# Editing a nanobody against a DUF4417 protein

The binder covers a surface of helices and adjoining loops on a DUF4417 domain-containing protein from Veillonellaceae. This surface mixes aromatic and aliphatic side chains with lysines and exposed backbone groups. The binder is a 115-residue nanobody, numbered sequentially along its chain.

Target sequence: MNLWNMTNDRRTYLNLQYGRFHGVGKYDIPELKRQKIKLPEKWIGFNEVNTYKGECTQTGVHFFLDDYQFERIWNRPTVYVKQLSKFSLVATPDFSLYSDYPVAMQIWNHYRKQWLGTYWQTYGISVIPTVSWSNKNSFLWFFDGVPKDSPVILSTVGLGNNREAWKAFYEGWNAMKRCCHPSEVLIYKGKKSILFSRSR

Starting nanobody: QVQLQESGGGLVQPGGSLRLSCAASGSLSSLIAMGWYRQPPGKQREWVATITTKGRTNYADSVKGRFAISRDNAKNTVYLQMNDLKPEDTAVYYCNALTSRSLSWGQGTQVTVSS

All structures and binding outcomes here come from computed predictions of the interface, not from measurements. Each variant is built on the best design so far, called the parent sequence, and compared with it.

## L98F

There is reason to expect that L98F makes binding much weaker. In the parent, CDR3 residue L98 rests against target T78, V81 and Y123, whereas the variant has no reliable docked position. Phenylalanine is also hydrophobic, so its larger, flat ring may simply be the wrong shape here. The edit is dropped.

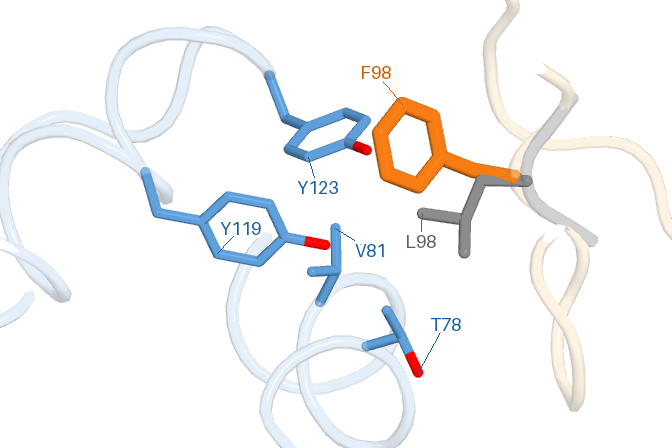
L98F laid onto the parent's pose near target T78, V81, Y119 and Y123, with the old side chain gray, the new one orange and target residues blue. Only one of the repeated predictions is pictured each time, with dashes for its possible hydrogen bonds; some don't hold up in repeat predictions, and the text doesn't count them.

## I32Y/T50S/L98Y

Once I32Y/T50S/L98Y is introduced, the nanobody is predicted to become a far weaker binder. The parent's I32, in CDR1, lies against target K82, while T50, in CDR2, hydrogen-bonds to the backbone of target T122. The variant adds two rings, removes a methyl group and cannot be placed with confidence. Its tyrosine at 98 recalls L98F, but any of the edits could contribute, and none is kept.

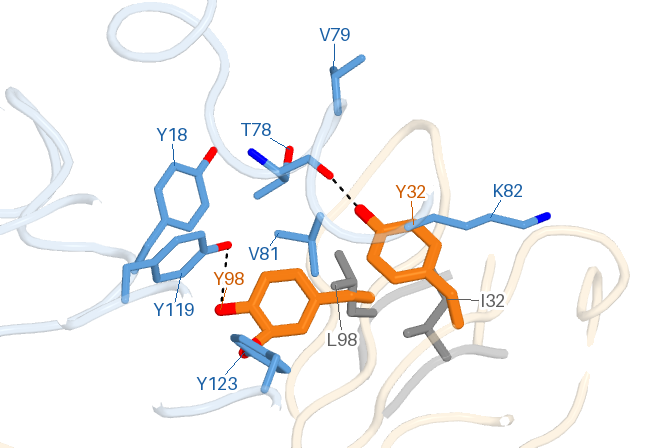
L98Y and I32Y near target T78, V81, K82 and Y123.

## I32V/L98F

I32V/L98F is flagged for a large drop in predicted affinity. Valine shortens the side chain that meets target K82, and no dependable complex emerges. L98F alone already does this, so we learn little about valine. The parent stays.

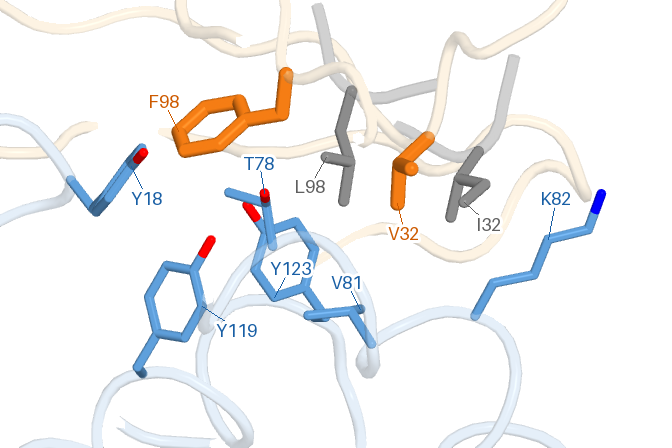
L98F and I32V near target T78, V81, K82 and Y123.

## I32Q/T50Y

The prediction places I32Q/T50Y far below the parent sequence, with its docking unresolved. Glutamine makes binder position 32 polar, and tyrosine puts a ring where the small T50 sits against target T122 and Y123. Crowding is plausible, though the two effects cannot be separated. Both edits are dropped.

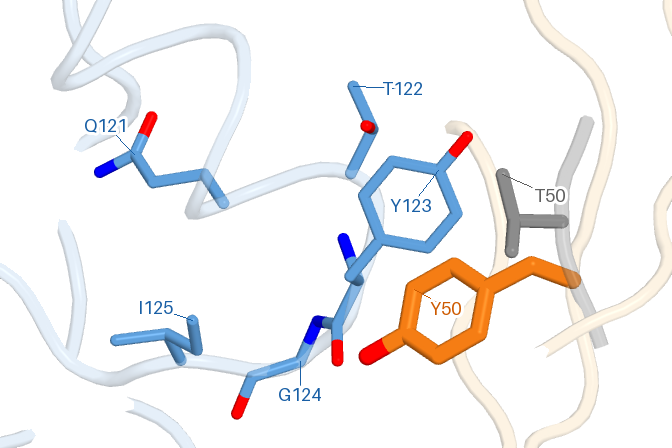
T50Y beside target Q121, T122, Y123 and G124.

## S100Q

The S100Q variant is expected to bind about as well as the parent sequence. CDR3 residue S100 only grazes target K82, and the longer glutamine settles against it. Added neutral contact apparently brings little here, and serine is retained.

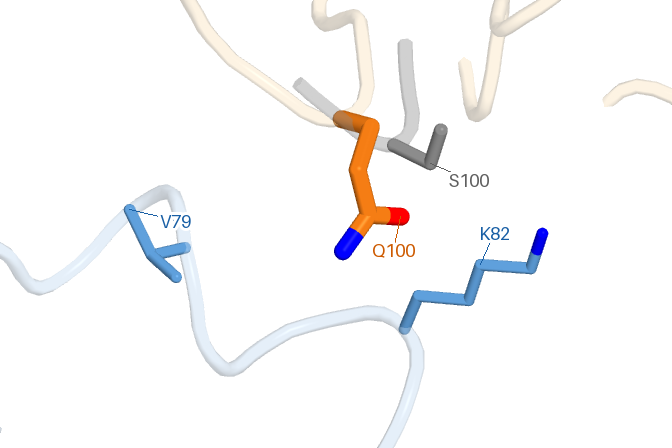
S100Q beside target V79 and K82.

## A33D/S100R

There is reason to expect that A33D/S100R greatly weakens binding. The parent's A33, in CDR1, presses its methyl group against target Y123, while the variant finds no convincing pose. Aspartate could be costly to bury against that ring, and arginine could repel target K82. Neither is tested alone, and neither is kept.

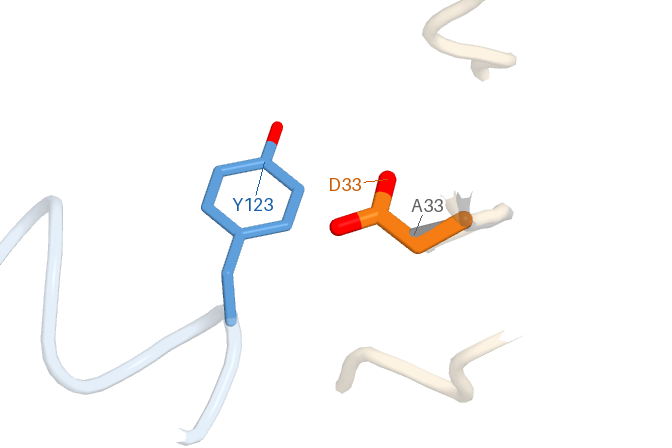
A33D laid onto the parent's pose beside target Y123.

## N58V

Once N58V is introduced, the nanobody is predicted to become a much tighter binder. CDR2 residue N58 lies against target T122, whereas valine only brushes target Q121 through G124. Binder W47 also loses its contact with target F21, so the contacts do not explain the gain. Perhaps a compact, nonpolar side chain helps the binder's strand sit well. This variant becomes the parent.

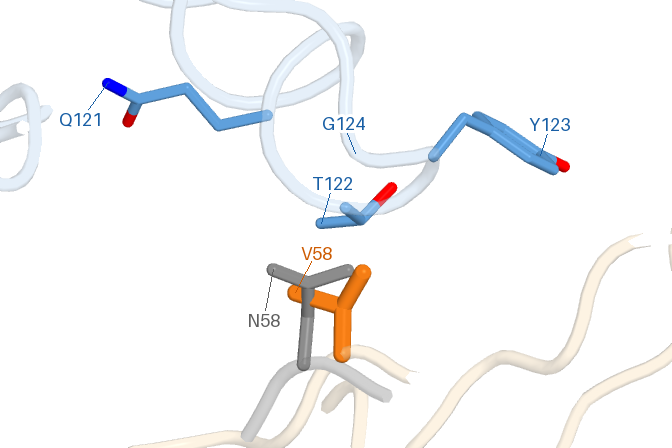
N58V beside target Q121, T122, Y123 and G124.

## R56N/L98N/S100P

For R56N/L98N/S100P, predicted affinity falls sharply, and no trustworthy pose remains. In the parent, CDR2 residue R56 hydrogen-bonds to the backbone of target G124. The edits shorten that donor, put a polar amide against target V81 and Y123, and constrain CDR3 with proline. Any could be responsible, and all are discarded.

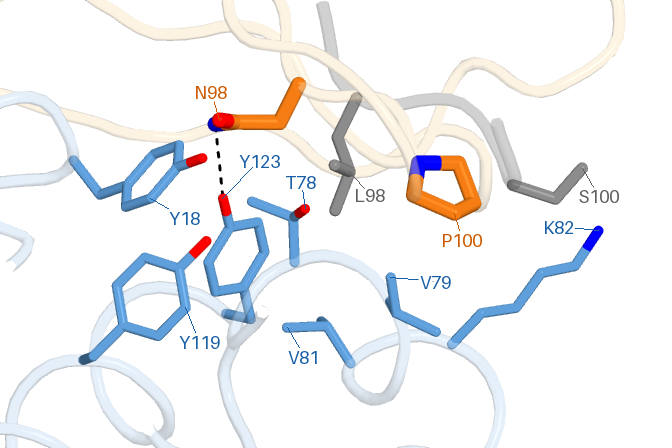
L98N and S100P near target T78, V81, K82 and Y123.

## R56H/V58L/L98F

The prediction puts R56H/V58L/L98F far beneath the parent sequence. Histidine shortens the reach toward target G124, leucine adds bulk near target T122, and the docking becomes uncertain. Because L98F is present again, the two CDR2 edits cannot be judged. The parent is unchanged.

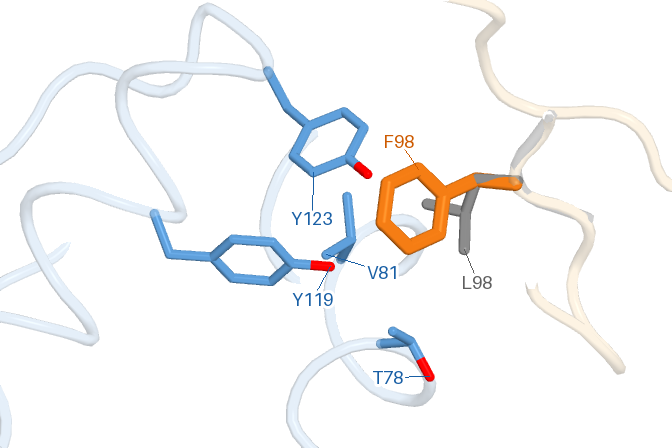
L98F laid onto the parent's pose near target T78, V81, Y119 and Y123.

## I32L/T50I/S100R

The I32L/T50I/S100R variant is predicted to bind much less tightly than the parent sequence, with no reliable placement. Isoleucine lacks the hydroxyl that binder T50 offers to the backbone of target T122. Meanwhile, leucine reshapes the contact with target K82, and arginine brings a like charge near it. The cause stays open, and the edits are dropped.

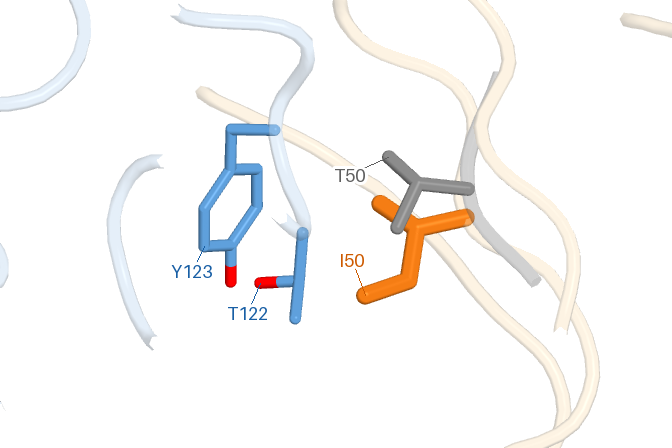
T50I beside target T122 and Y123.

## I32P

There is reason to expect that I32P weakens binding. Isoleucine lies against target K82, but proline holds no lasting contact with the target. The loss may reflect the missing packing, a change in the CDR1 backbone, or both. Isoleucine stays.

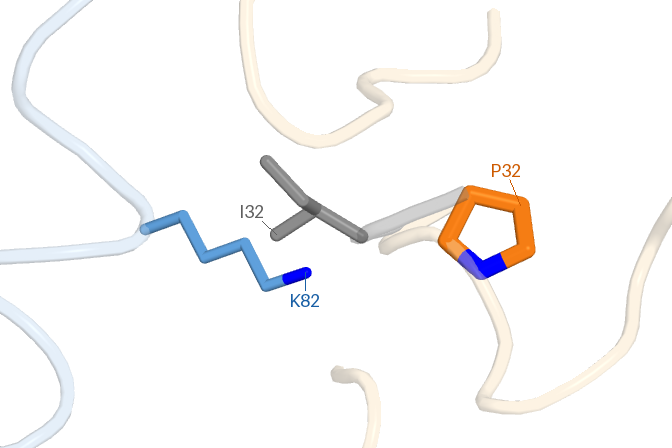
I32P beside target K82.

## R56S

Once R56S is introduced, the nanobody is expected to become a weaker binder. Arginine both touches target G124 and hydrogen-bonds to its backbone, and serine does neither consistently. Serine can donate a hydrogen bond but is probably too short to deliver it here. The edit is not kept.

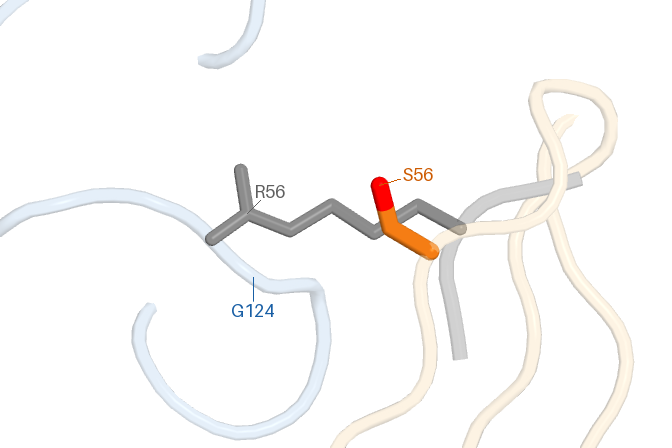
R56S beside target G124.

## R56K/S100D

R56K/S100D is flagged for a rise in predicted affinity. Lysine preserves the packing and backbone hydrogen bond at target G124, while aspartate turns a glancing contact with target K82 into a salt bridge. Since neutral glutamine brings no gain at binder position 100, charge pairing is an attractive explanation, although neither edit is isolated. Both enter the parent sequence.

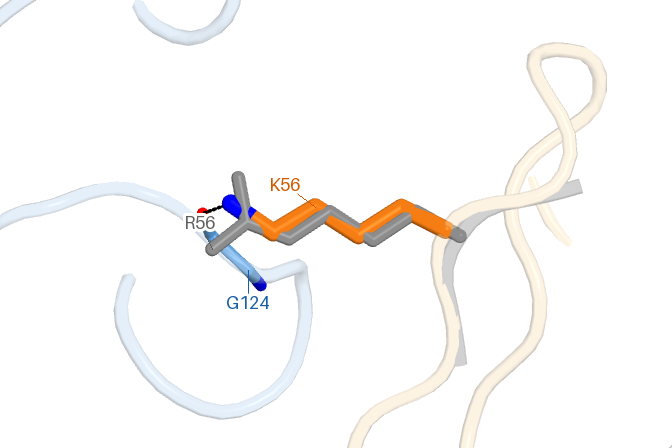
R56K beside target G124.

## L98K/D100G

The prediction ranks L98K/D100G far below the parent sequence. Lysine keeps leucine's contacts with target T78, V81 and Y123 and adds a hydrogen bond to the T78 backbone, while binder R101 gains contact with target V79. Glycine, however, gives up the salt bridge and only skims target T78, V79 and K82. That loss, a charge in a largely nonpolar site, or a looser loop may outweigh the new contacts. Both edits are dropped.

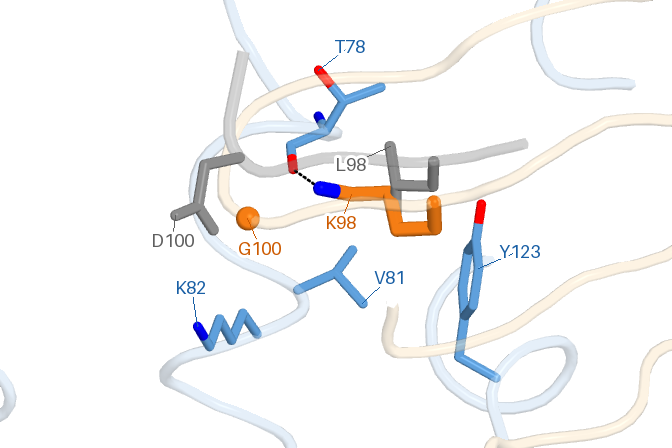
L98K and D100G near target T78, V81, K82 and Y123.

## V58M/L98I

The V58M/L98I variant is expected to bind far less tightly than the parent sequence. Methionine leans more fully on target Y123 and G124 than valine does. Isoleucine keeps target T78 and Y123 but loses V81, and the binder shifts on the surface. Either a longer side chain or a moved branch point could disturb the fit. The parent stands.

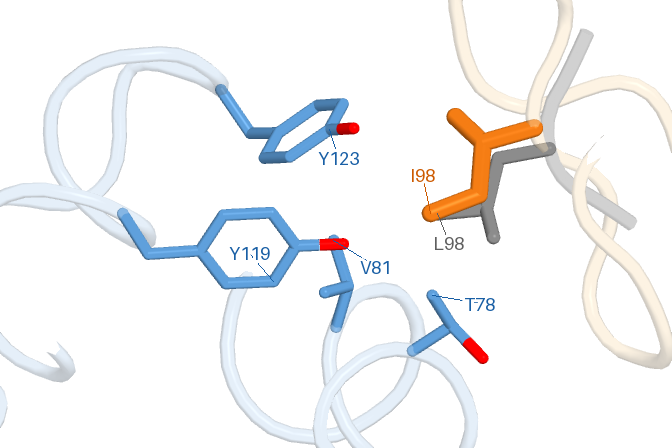
L98I near target T78, V81, Y119 and Y123.

## T99K/R101K/S102T

There is reason to expect that T99K/R101K/S102T strengthens binding. None of these CDR3 positions touches the target steadily in the parent. Now K101 rests on target V79 and hydrogen-bonds through its own backbone to target T78, although binder L98 loses contact with T78. Binder K99 and T102 still make no steady contact. The edits may reseat the loop together, and all three are carried forward.

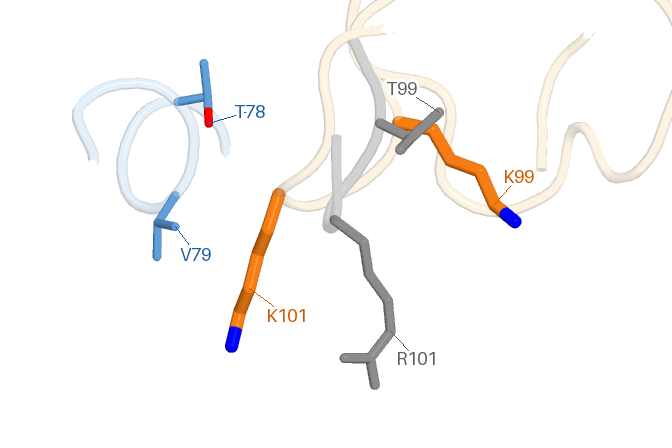
R101K and T99K near target T78 and V79.

## K101L

Once K101L is introduced, the nanobody is predicted to become a weaker binder. Leucine keeps both the backbone hydrogen bond to target T78 and the packing on target V79, so the contacts do not account for the decline. Lysine's charged tip may be better suited to a partly exposed position. Lysine is retained.

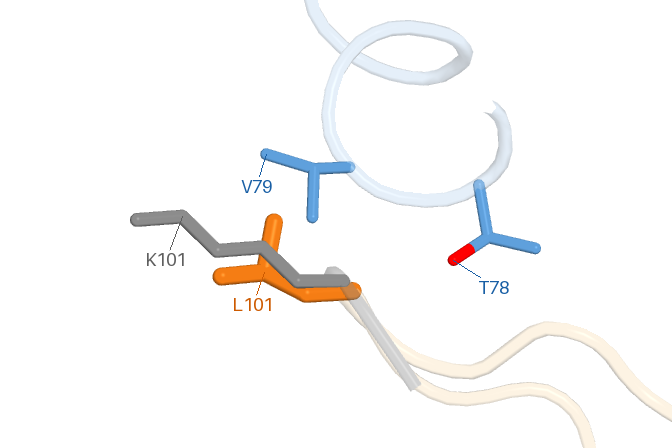
K101L beside target T78 and V79.

## K99T/D100S/K101R

For K99T/D100S/K101R, predicted affinity goes down. Serine gives up the salt bridge and only brushes target V79 and K82, while arginine loses lysine's contacts with target T78 and V79. Binder position 99 remains without steady contact, and binder L98 regains target T78. The result fits a role for the paired contacts of binder D100 and K101 without separating them. The parent stays.

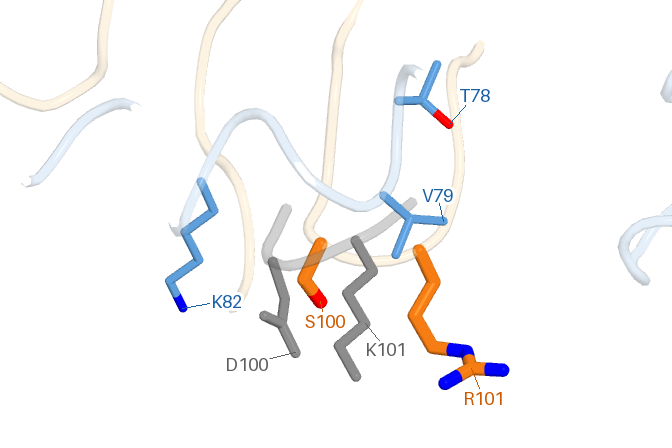
K101R and D100S near target T78, V79 and K82.

## The final design

The best design carries R56K/N58V/T99K/S100D/R101K/S102T. It is predicted to bind far better than the starting nanobody, through a confidently modelled interface.

Final nanobody: QVQLQESGGGLVQPGGSLRLSCAASGSLSSLIAMGWYRQPPGKQREWVATITTKGKTVYADSVKGRFAISRDNAKNTVYLQMNDLKPEDTAVYYCNALKDKTLSWGQGTQVTVSS

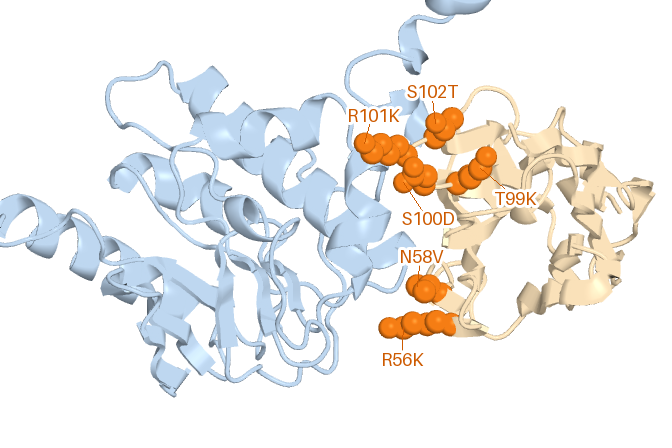
The whole final complex, with the target pale blue, the binder pale orange and side chains that differ from the start shown as orange spheres.

## What this target wants from a binder

The predictions favor a close, modestly sized fit around target V81, T122 and Y123. Leucine suits binder position 98: every variant replacing it fares far worse, although only phenylalanine is tested alone. Binder A33 and the hydroxyl-bearing T50 also seem worth preserving, on evidence from combined edits. At binder position 58, valine is strongly favored over asparagine, and the variants carrying longer side chains give no reason to enlarge it.

Around that center, the predictions favor a long hydrogen-bond donor, lysine or arginine, at binder position 56 to reach target G124. Target K82 is well served by binder I32 packing against it and D100 pairing with its charge. Lysine at binder position 101 is preferred to leucine beside target T78 and V79. Binder Y37 and L103 cover target Y18, W47 meets target T122, and D61 pairs with target K33, but these positions are never varied.

The choices to avoid, by these predictions, are an aromatic ring at binder position 98, proline at 32 and serine at 56. Charge at 33 or 98 and arginine at 100 are suspect, though they appear only in combinations. Extra contact alone is no guarantee of better predicted binding on this surface.